Student: A phenylalanine on the target's first helix sits among the side chains of a 65-residue helical minibinder. The target is a BrxA/BrxB family bacilliredoxin from Salipaludibacillus.

Target sequence: MLVEFQMFMNDVVQAARNDMVEAGYQQLTTPEEVEEVFSKPGSSLVLINSVCGCAGGIARPSAAYMKNYEVQADNYLTVFAGQDKEATEKARSYFKGYAPSSPSFALLKDGEIKMMLERHEIEGHEPIEVVQKLEKGVDTYFK

Starting binder: QTLMQRIDASVSPDTNRRMDRFVDRQVAAIRREVPGLTDPADIQRLKRILKLILKILFYLEFSHD

In silico complex, binder last:
């Protein structure tokens, strides 16, 4: 019972990771990896991943769809809140002025936070609404 | 929004399908050990109870509220 339950929980986490890797996002699992990528010049679209329902139903699909937009980020990155805790803490140190939120999106330019879409802007919305907000942010900050 | 509505909302469509498969496997294992468990209504009731327990445990493990 306990072992089977833990295996089930691990499978859900792994599926959420695989969704993002298959969508072409670089998964950052250590604070060193986060620092290496976030500190460099360029644009980054970051998903703060989560196992919750709105992450799986809304945030991850929206993130995947952004690969189809005409204005592209230099980097597509993800950190997993609640799973890769030290990496997530490091990533959040770049989100100055924002409380912790997952799932969420962050738009970084040259190591600086430009915009976030927080959980309350994702949960209860359709993926197309989230994508439209991300596209507007990308047009504004990544051109 | 009730607590149960929050618990249900915490489960993505993919996680919900995985929960159904997990519950089906656990019930199949129980039926091998309990040969008198044959009534389809009792089996469905057991599946609903196990799924409810699983959702609660999942919510407690992964709650972000």
């Amino acid at each position: 019972m306990l072992v089977e339950f833990q295996m089930f929980m691990n499978d859900v986490v792994q599926a959420a990771r695989n969704d993002m890797v298959e969508a072409g996002y670089q998964q950052l699992t250590t604070p060193e990896e986060v620092e290496e990528v976030f500190s460099k010049p360029g644009s980054s679209l970051v998903l703060i991943n989560s196992v919750c329902g709105c992450a799986g139903g809304i945030a991850r699909p929206s993130a995947a769809y952004m690969k189809n937009y005409e204005v592209q980020a230099d980097n597509y990155l993800t950190v997993f809140a609640g799973q890769d805790k030290e990496a997530t803490e490091k990533a959040r140190s770049y989100f100055k002025g924002y409380a912790p939120s997952s799932p969420s999106f962050a738009l970084l330019k040259d190591g600086e936070i430009k915009m976030m879409l927080e959980r309350h802007e994702i949960e209860g919305h359709e993926p197309i609404e989230v994508v439209q907000k991300l596209e507007k942010g990308v047009d504004t900050y990544f051109k | 929004q009730t607590l149960m509505q929050r618990i249900d909302a915490s489960v993505s469509p993919d996680t919900n399908r995985r929960m159904d498969r997990f519950v089906d496997r656990q019930v199949a294992a129980i039926r091998r050990e309990v040969p008198g468990l044959t009534d389809p209504a009792d089996i469905q009731r057991l599946k609903r109870i196990l799924k409810l327990i699983l959702k609660i445990l999942f919510y407690l493990e992964f709650s972000h509220d």

How is each substitution in the binder judged?

Tutor: Structures and outcomes are computed, not measured, with each binding change reflecting how a model rates the predicted interface. Every step is compared with the running best.

Student: The first step is Ser10→Ala + Ser12→Asp. Ser10, in binder helix 1, shares a backbone hydrogen bond with target Gly53, and loop residue Ser12 rests on target Gly53 and Gly56. What happens?

Tutor: Predicted binding hardly moves, so the starting design stays. Those contacts persist, though binder Arg18 leaves target Phe8. A bond between backbones plausibly has little need of serine.

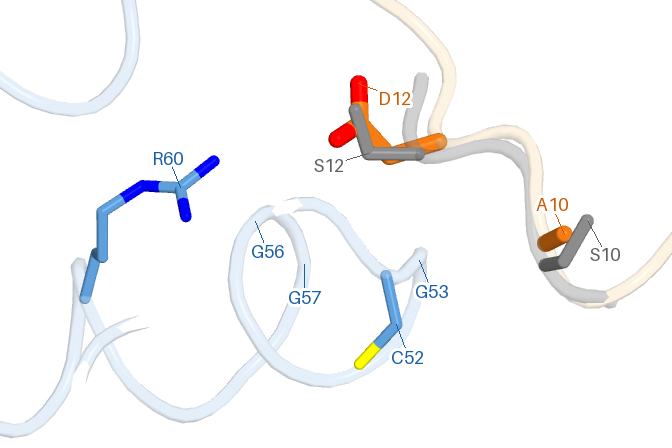
Ser10→Ala + Ser12→Asp near target Gly53 and Gly56, with old side chains gray, new ones orange and target residues blue. Each close-up shows one of several predicted models, with close polar atoms joined by dashes; the description keeps to bonds found in a majority of the models.

Student: What about Phe58→Tyr, in helix 3, where the ring lies against target Met9 and Val12?

Tutor: It is computed to be unfavorable. No reliable pose emerges, but the added hydroxyl may be costly to bury among nonpolar side chains.

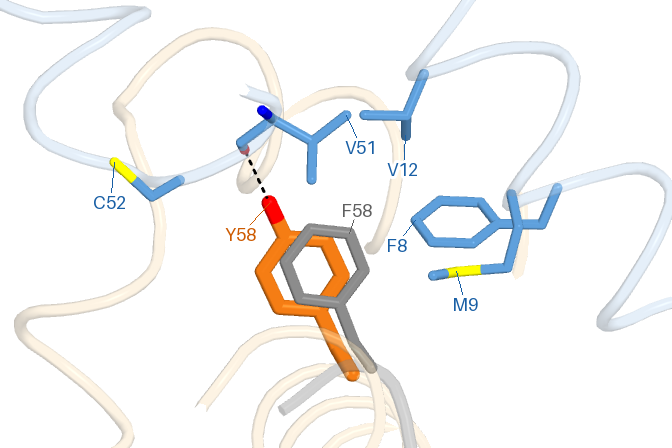
Phe58→Tyr near target Met9, Val12 and Val51.

Student: Arg18, in helix 2, leans on target Phe8. How does Arg18→Met fare?

Tutor: It brings a large predicted gain and is carried forward. Methionine keeps target Phe8 and reaches Asp11, Val12 and Ala15, probably because an uncharged, flexible chain suits this largely nonpolar helix face. Elsewhere, binder Gln26 meets target Glu4 and binder Asp65 hydrogen-bonds to target Gln83, although binder Asp14 nears the like-charged target Asp19.

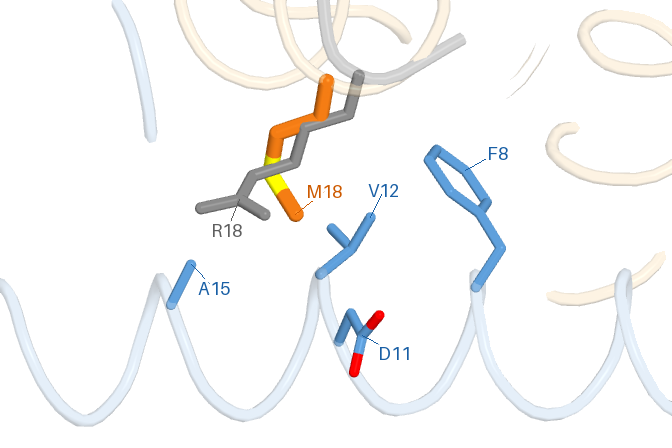
Arg18→Met beside target Phe8, Asp11, Val12 and Ala15.

Student: And Ala9→His + Phe22→Asp? Ala9, in helix 1, grazes target Gly53 and Cys54, while Phe22, in helix 2, covers target Glu4, Phe5 and Phe8.

Tutor: The pair is strongly disfavored by the calculation, and the binder cannot be placed with confidence. Trading a ring for an acid beside target Glu4 is a likely cause, but the histidine may contribute.

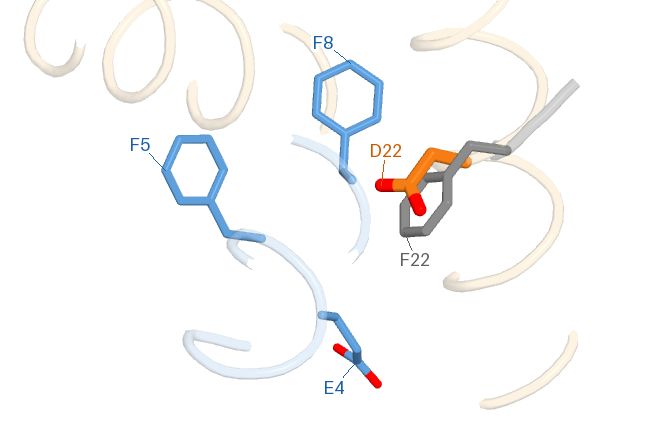
Phe22→Asp near target Glu4, Phe5 and Phe8.

Student: Next is Thr15→Val + Glu61→Lys. Thr15, in helix 2, touches target Val12, and Glu61, in helix 3, touches target Met9.

Tutor: This is computed to be favorable, and both join the running best. Each keeps its partner. Valine replaces a hydroxyl with a methyl beside a nonpolar residue, and lysine may suit the acidic target helix, but their contributions cannot be separated.

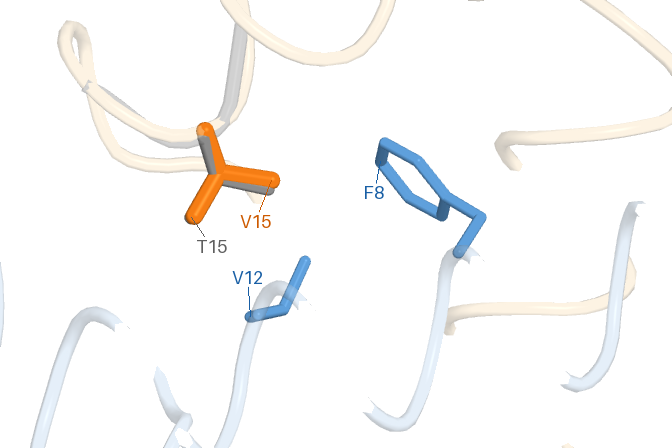
Thr15→Val beside target Phe8 and Val12.

Student: What of Ser10→Gln + Phe62→Val? Ser10 has its backbone bond to target Gly53, and Phe62, in helix 3, nestles against target Met9, Val13 and Val51.

Tutor: That is a predicted loss. Glutamine still bonds to the backbone of target Gly53, but valine retains only target Val51, and binder Met18 and Phe22 lose target Phe8 and Phe5, respectively. The missing ring may be responsible, though this step does not isolate it.

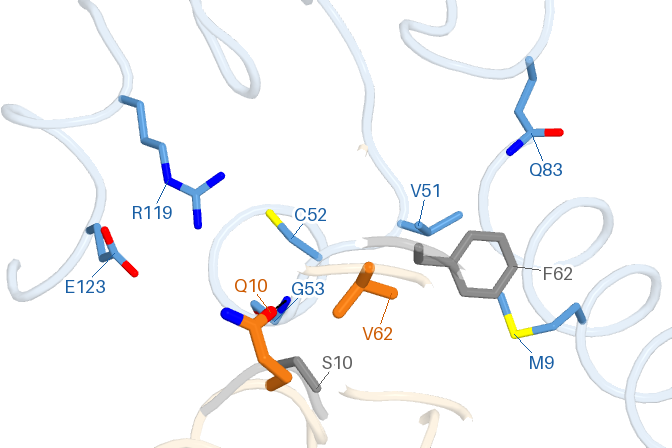
Ser10→Gln + Phe62→Val near target Met9, Val51 and Gly53.

Student: Binder Phe58 now contacts target Met9, Val12 and Val51. What does Phe58→Met do?

Tutor: It is computed to be very unfavorable. Methionine holds only target Met9, and binder Phe22 and Ile53 come away from target Phe5. Together with the tyrosine result, this suggests a pocket suited to a wholly nonpolar ring.

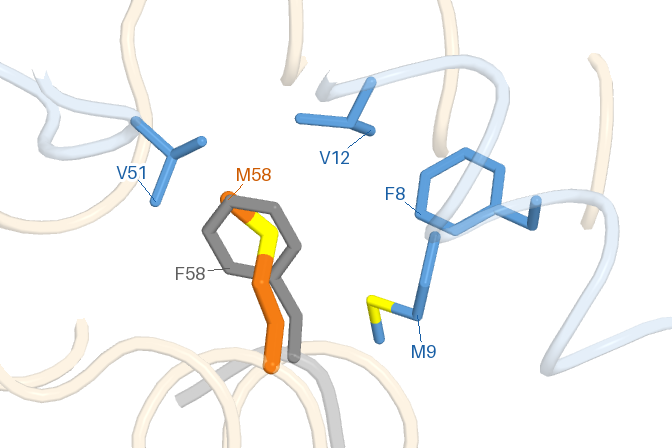
Phe58→Met among target Phe8, Met9, Val12 and Val51.

Student: And Pro13→Ala, at the start of helix 2, where proline just brushes target Gly57?

Tutor: The calculation is indifferent, so proline stays. Alanine makes no lasting target contact, and there was probably little to lose.

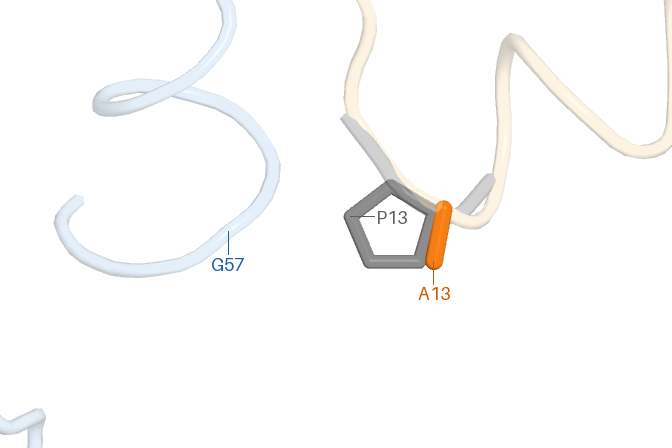
Pro13→Ala near target Gly57.

Student: How about Met19→Gly + Phe22→His, in helix 2? Met19 touches target Phe8, and Phe22 spans target Glu4, Phe5 and Phe8.

Tutor: The predicted loss is large. Glycine scarcely reaches target Phe8. Histidine hydrogen-bonds to target Glu4 and Asp11 and touches Met7 and Phe8, but gives up Phe5. The new bonds apparently cannot repay the lost nonpolar packing, and glycine may also loosen the helix.

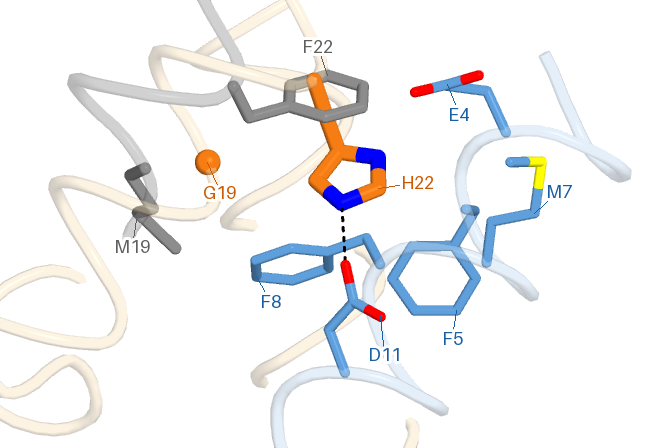
Met19→Gly + Phe22→His near target Glu4, Phe5, Met7, Phe8 and Asp11.

Student: Ala41, in helix 3, has no consistent contact with the target. What comes of Ala41→Lys?

Tutor: It is favored by the calculation and enters the running best. Lysine makes no steady contact either, so the contacts do not explain the result.

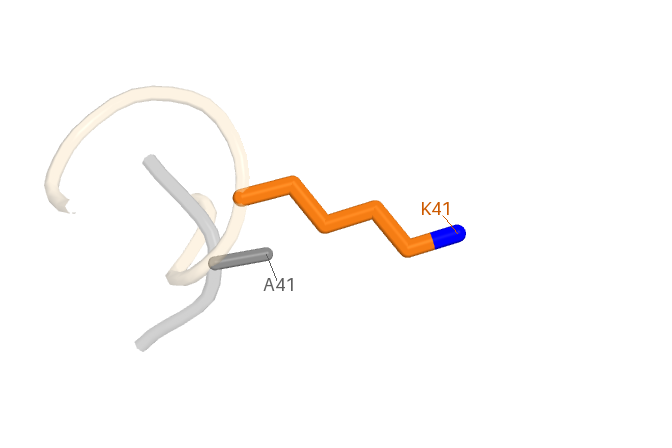
Ala41→Lys, with no target residue close enough to draw.

Student: Then Ser12→Gly, in the loop lying over target Gly53 and Gly56?

Tutor: It is computed to be roughly neutral, and serine remains. Glycine only skims target Gly53, which suggests that serine's packing adds little.

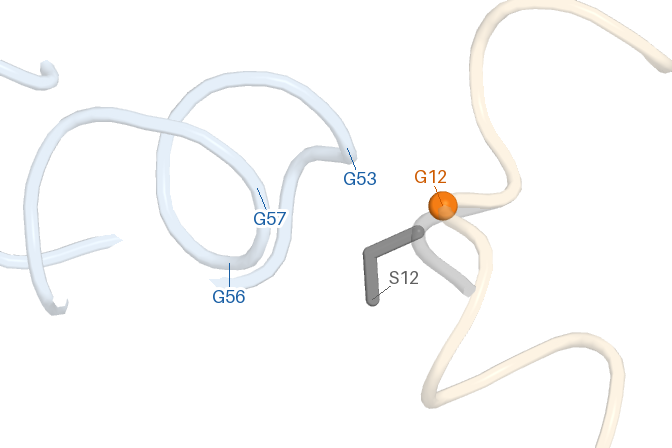
Ser12→Gly near target Gly53, Gly56 and Gly57.

Student: Consider Phe22→Leu + Gln26→Phe. Phe22 sits on target Glu4, Phe5 and Phe8, and Gln26, a turn along helix 2, on target Met1 and Glu4.

Tutor: The calculation heavily disfavors it. The new phenylalanine keeps glutamine's partners, but leucine reaches only target Phe8, and binder Ile53, Leu54 and Phe58 lose some packing. Nonpolar character alone may not suffice at position 22, though either substitution could be at fault.

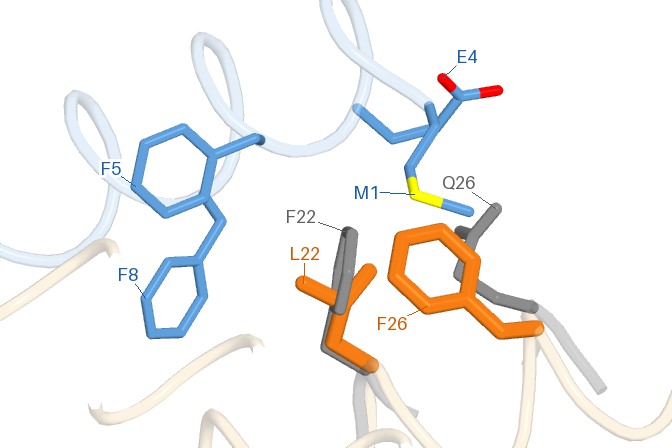
Phe22→Leu + Gln26→Phe beside target Met1, Glu4, Phe5 and Phe8.

Student: What about Phe62→Asn, replacing the ring against target Met9, Val13 and Val51?

Tutor: A large predicted loss follows. Asparagine touches only target Val51, and target Phe5 gains binder Lys61 but loses binder Phe22 and Ile53. Here position 62 is isolated, and it appears to need a bulky nonpolar group, which also fits the valine step.

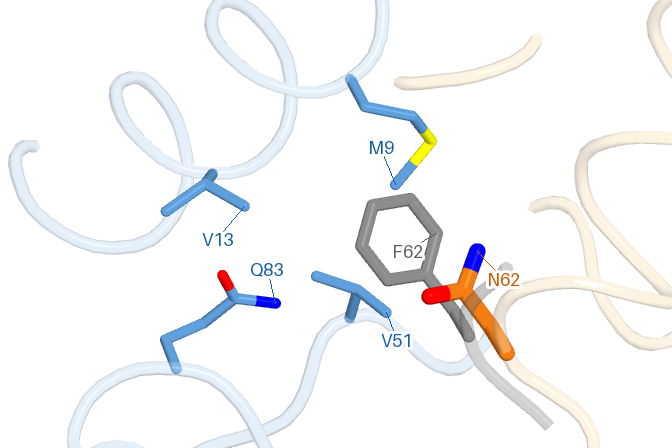
Phe62→Asn near target Met9, Val13 and Val51.

Student: Pro40, in helix 3, has no consistent contact with the target. How does Pro40→Lys fare?

Tutor: Predicted binding is about level, and it is not kept. This lysine also stays clear of the target, so added positive charge alone seems not to explain the result at position 41.

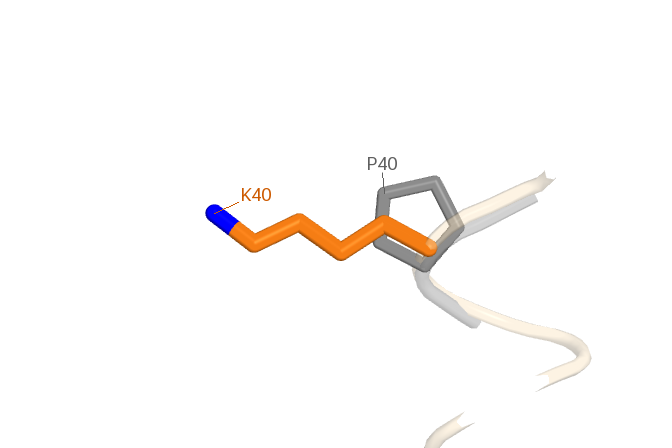
Pro40→Lys, with no target residue within drawing range.

Student: And Ser10→Glu, at the backbone bond to target Gly53?

Tutor: There is no appreciable predicted change, so serine stays. Glutamate keeps that bond, touches target Cys52 and forms a salt bridge with target Arg119. Repulsion from nearby target Glu123, or the cost of shedding water, may cancel the benefit.

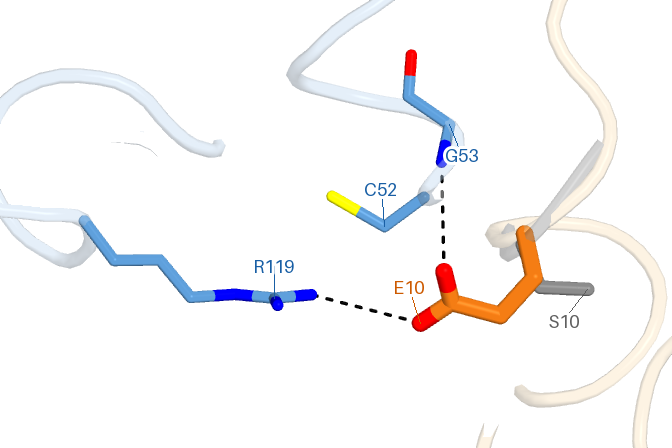
Ser10→Glu beside target Cys52, Gly53 and Arg119.

Student: Leu57, in helix 3, presses on target Phe5. What does Leu57→Tyr do?

Tutor: It is disfavored by the calculation. Tyrosine still meets target Phe5, and nearby binder residues gain contacts, but binder Ser12, Met18 and Gln26 lose target Gly53, Phe8 and Glu4, respectively. The larger ring may tilt the binder away from its helix 2 contacts.

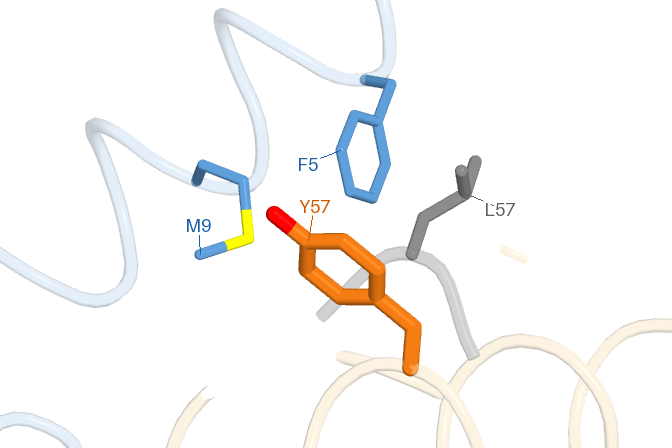
Leu57→Tyr near target Phe5 and Met9.

Student: What about Ser10→Ala by itself, again where the backbone bonds to target Gly53?

Tutor: The calculation finds little difference, and the running best stands. The bond survives, and binder Asp65 gains a backbone hydrogen bond with target Ser102. The side chain at position 10 again seems to matter little.

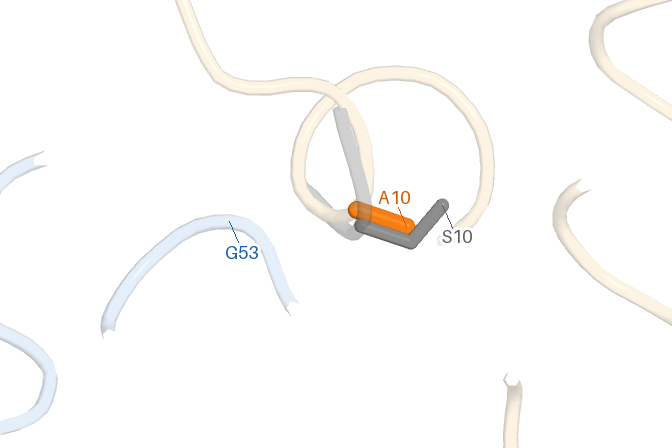
Ser10→Ala beside target Gly53.

Student: Which design is best overall?

Tutor: The one carrying Thr15→Val + Arg18→Met + Ala41→Lys + Glu61→Lys, a large predicted gain over the start, with a confidently modelled interface.

Final binder: QTLMQRIDASVSPDVNRMMDRFVDRQVAAIRREVPGLTDPKDIQRLKRILKLILKILFYLKFSHD

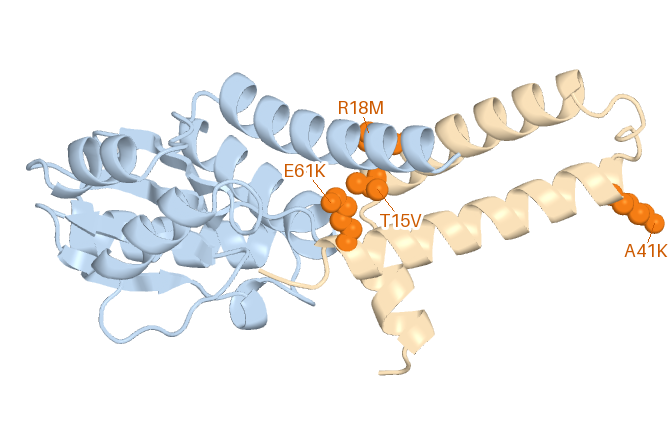
The whole final complex, with the target pale blue, the binder pale orange and side chains that differ from the start as orange spheres.

Student: So what does this target want from a binder?

Tutor: The predictions favor close nonpolar packing over target Phe5, Phe8, Met9, Val12, Val13 and Val51. On the binder, that means phenylalanine at 58 and 62, methionine over arginine at 18, and leucine over tyrosine at 57. Binder Phe22, Met19, Val15 and Lys61 are supported only by paired substitutions, and Lys41 is favored without a visible contact. Binder positions 10, 12, 13 and 40 look tolerant.

The predictions disfavor shrinking the binder's interface rings or making them polar, and extra hydrogen bonds or a salt bridge at the rim do not reliably bring a predicted gain.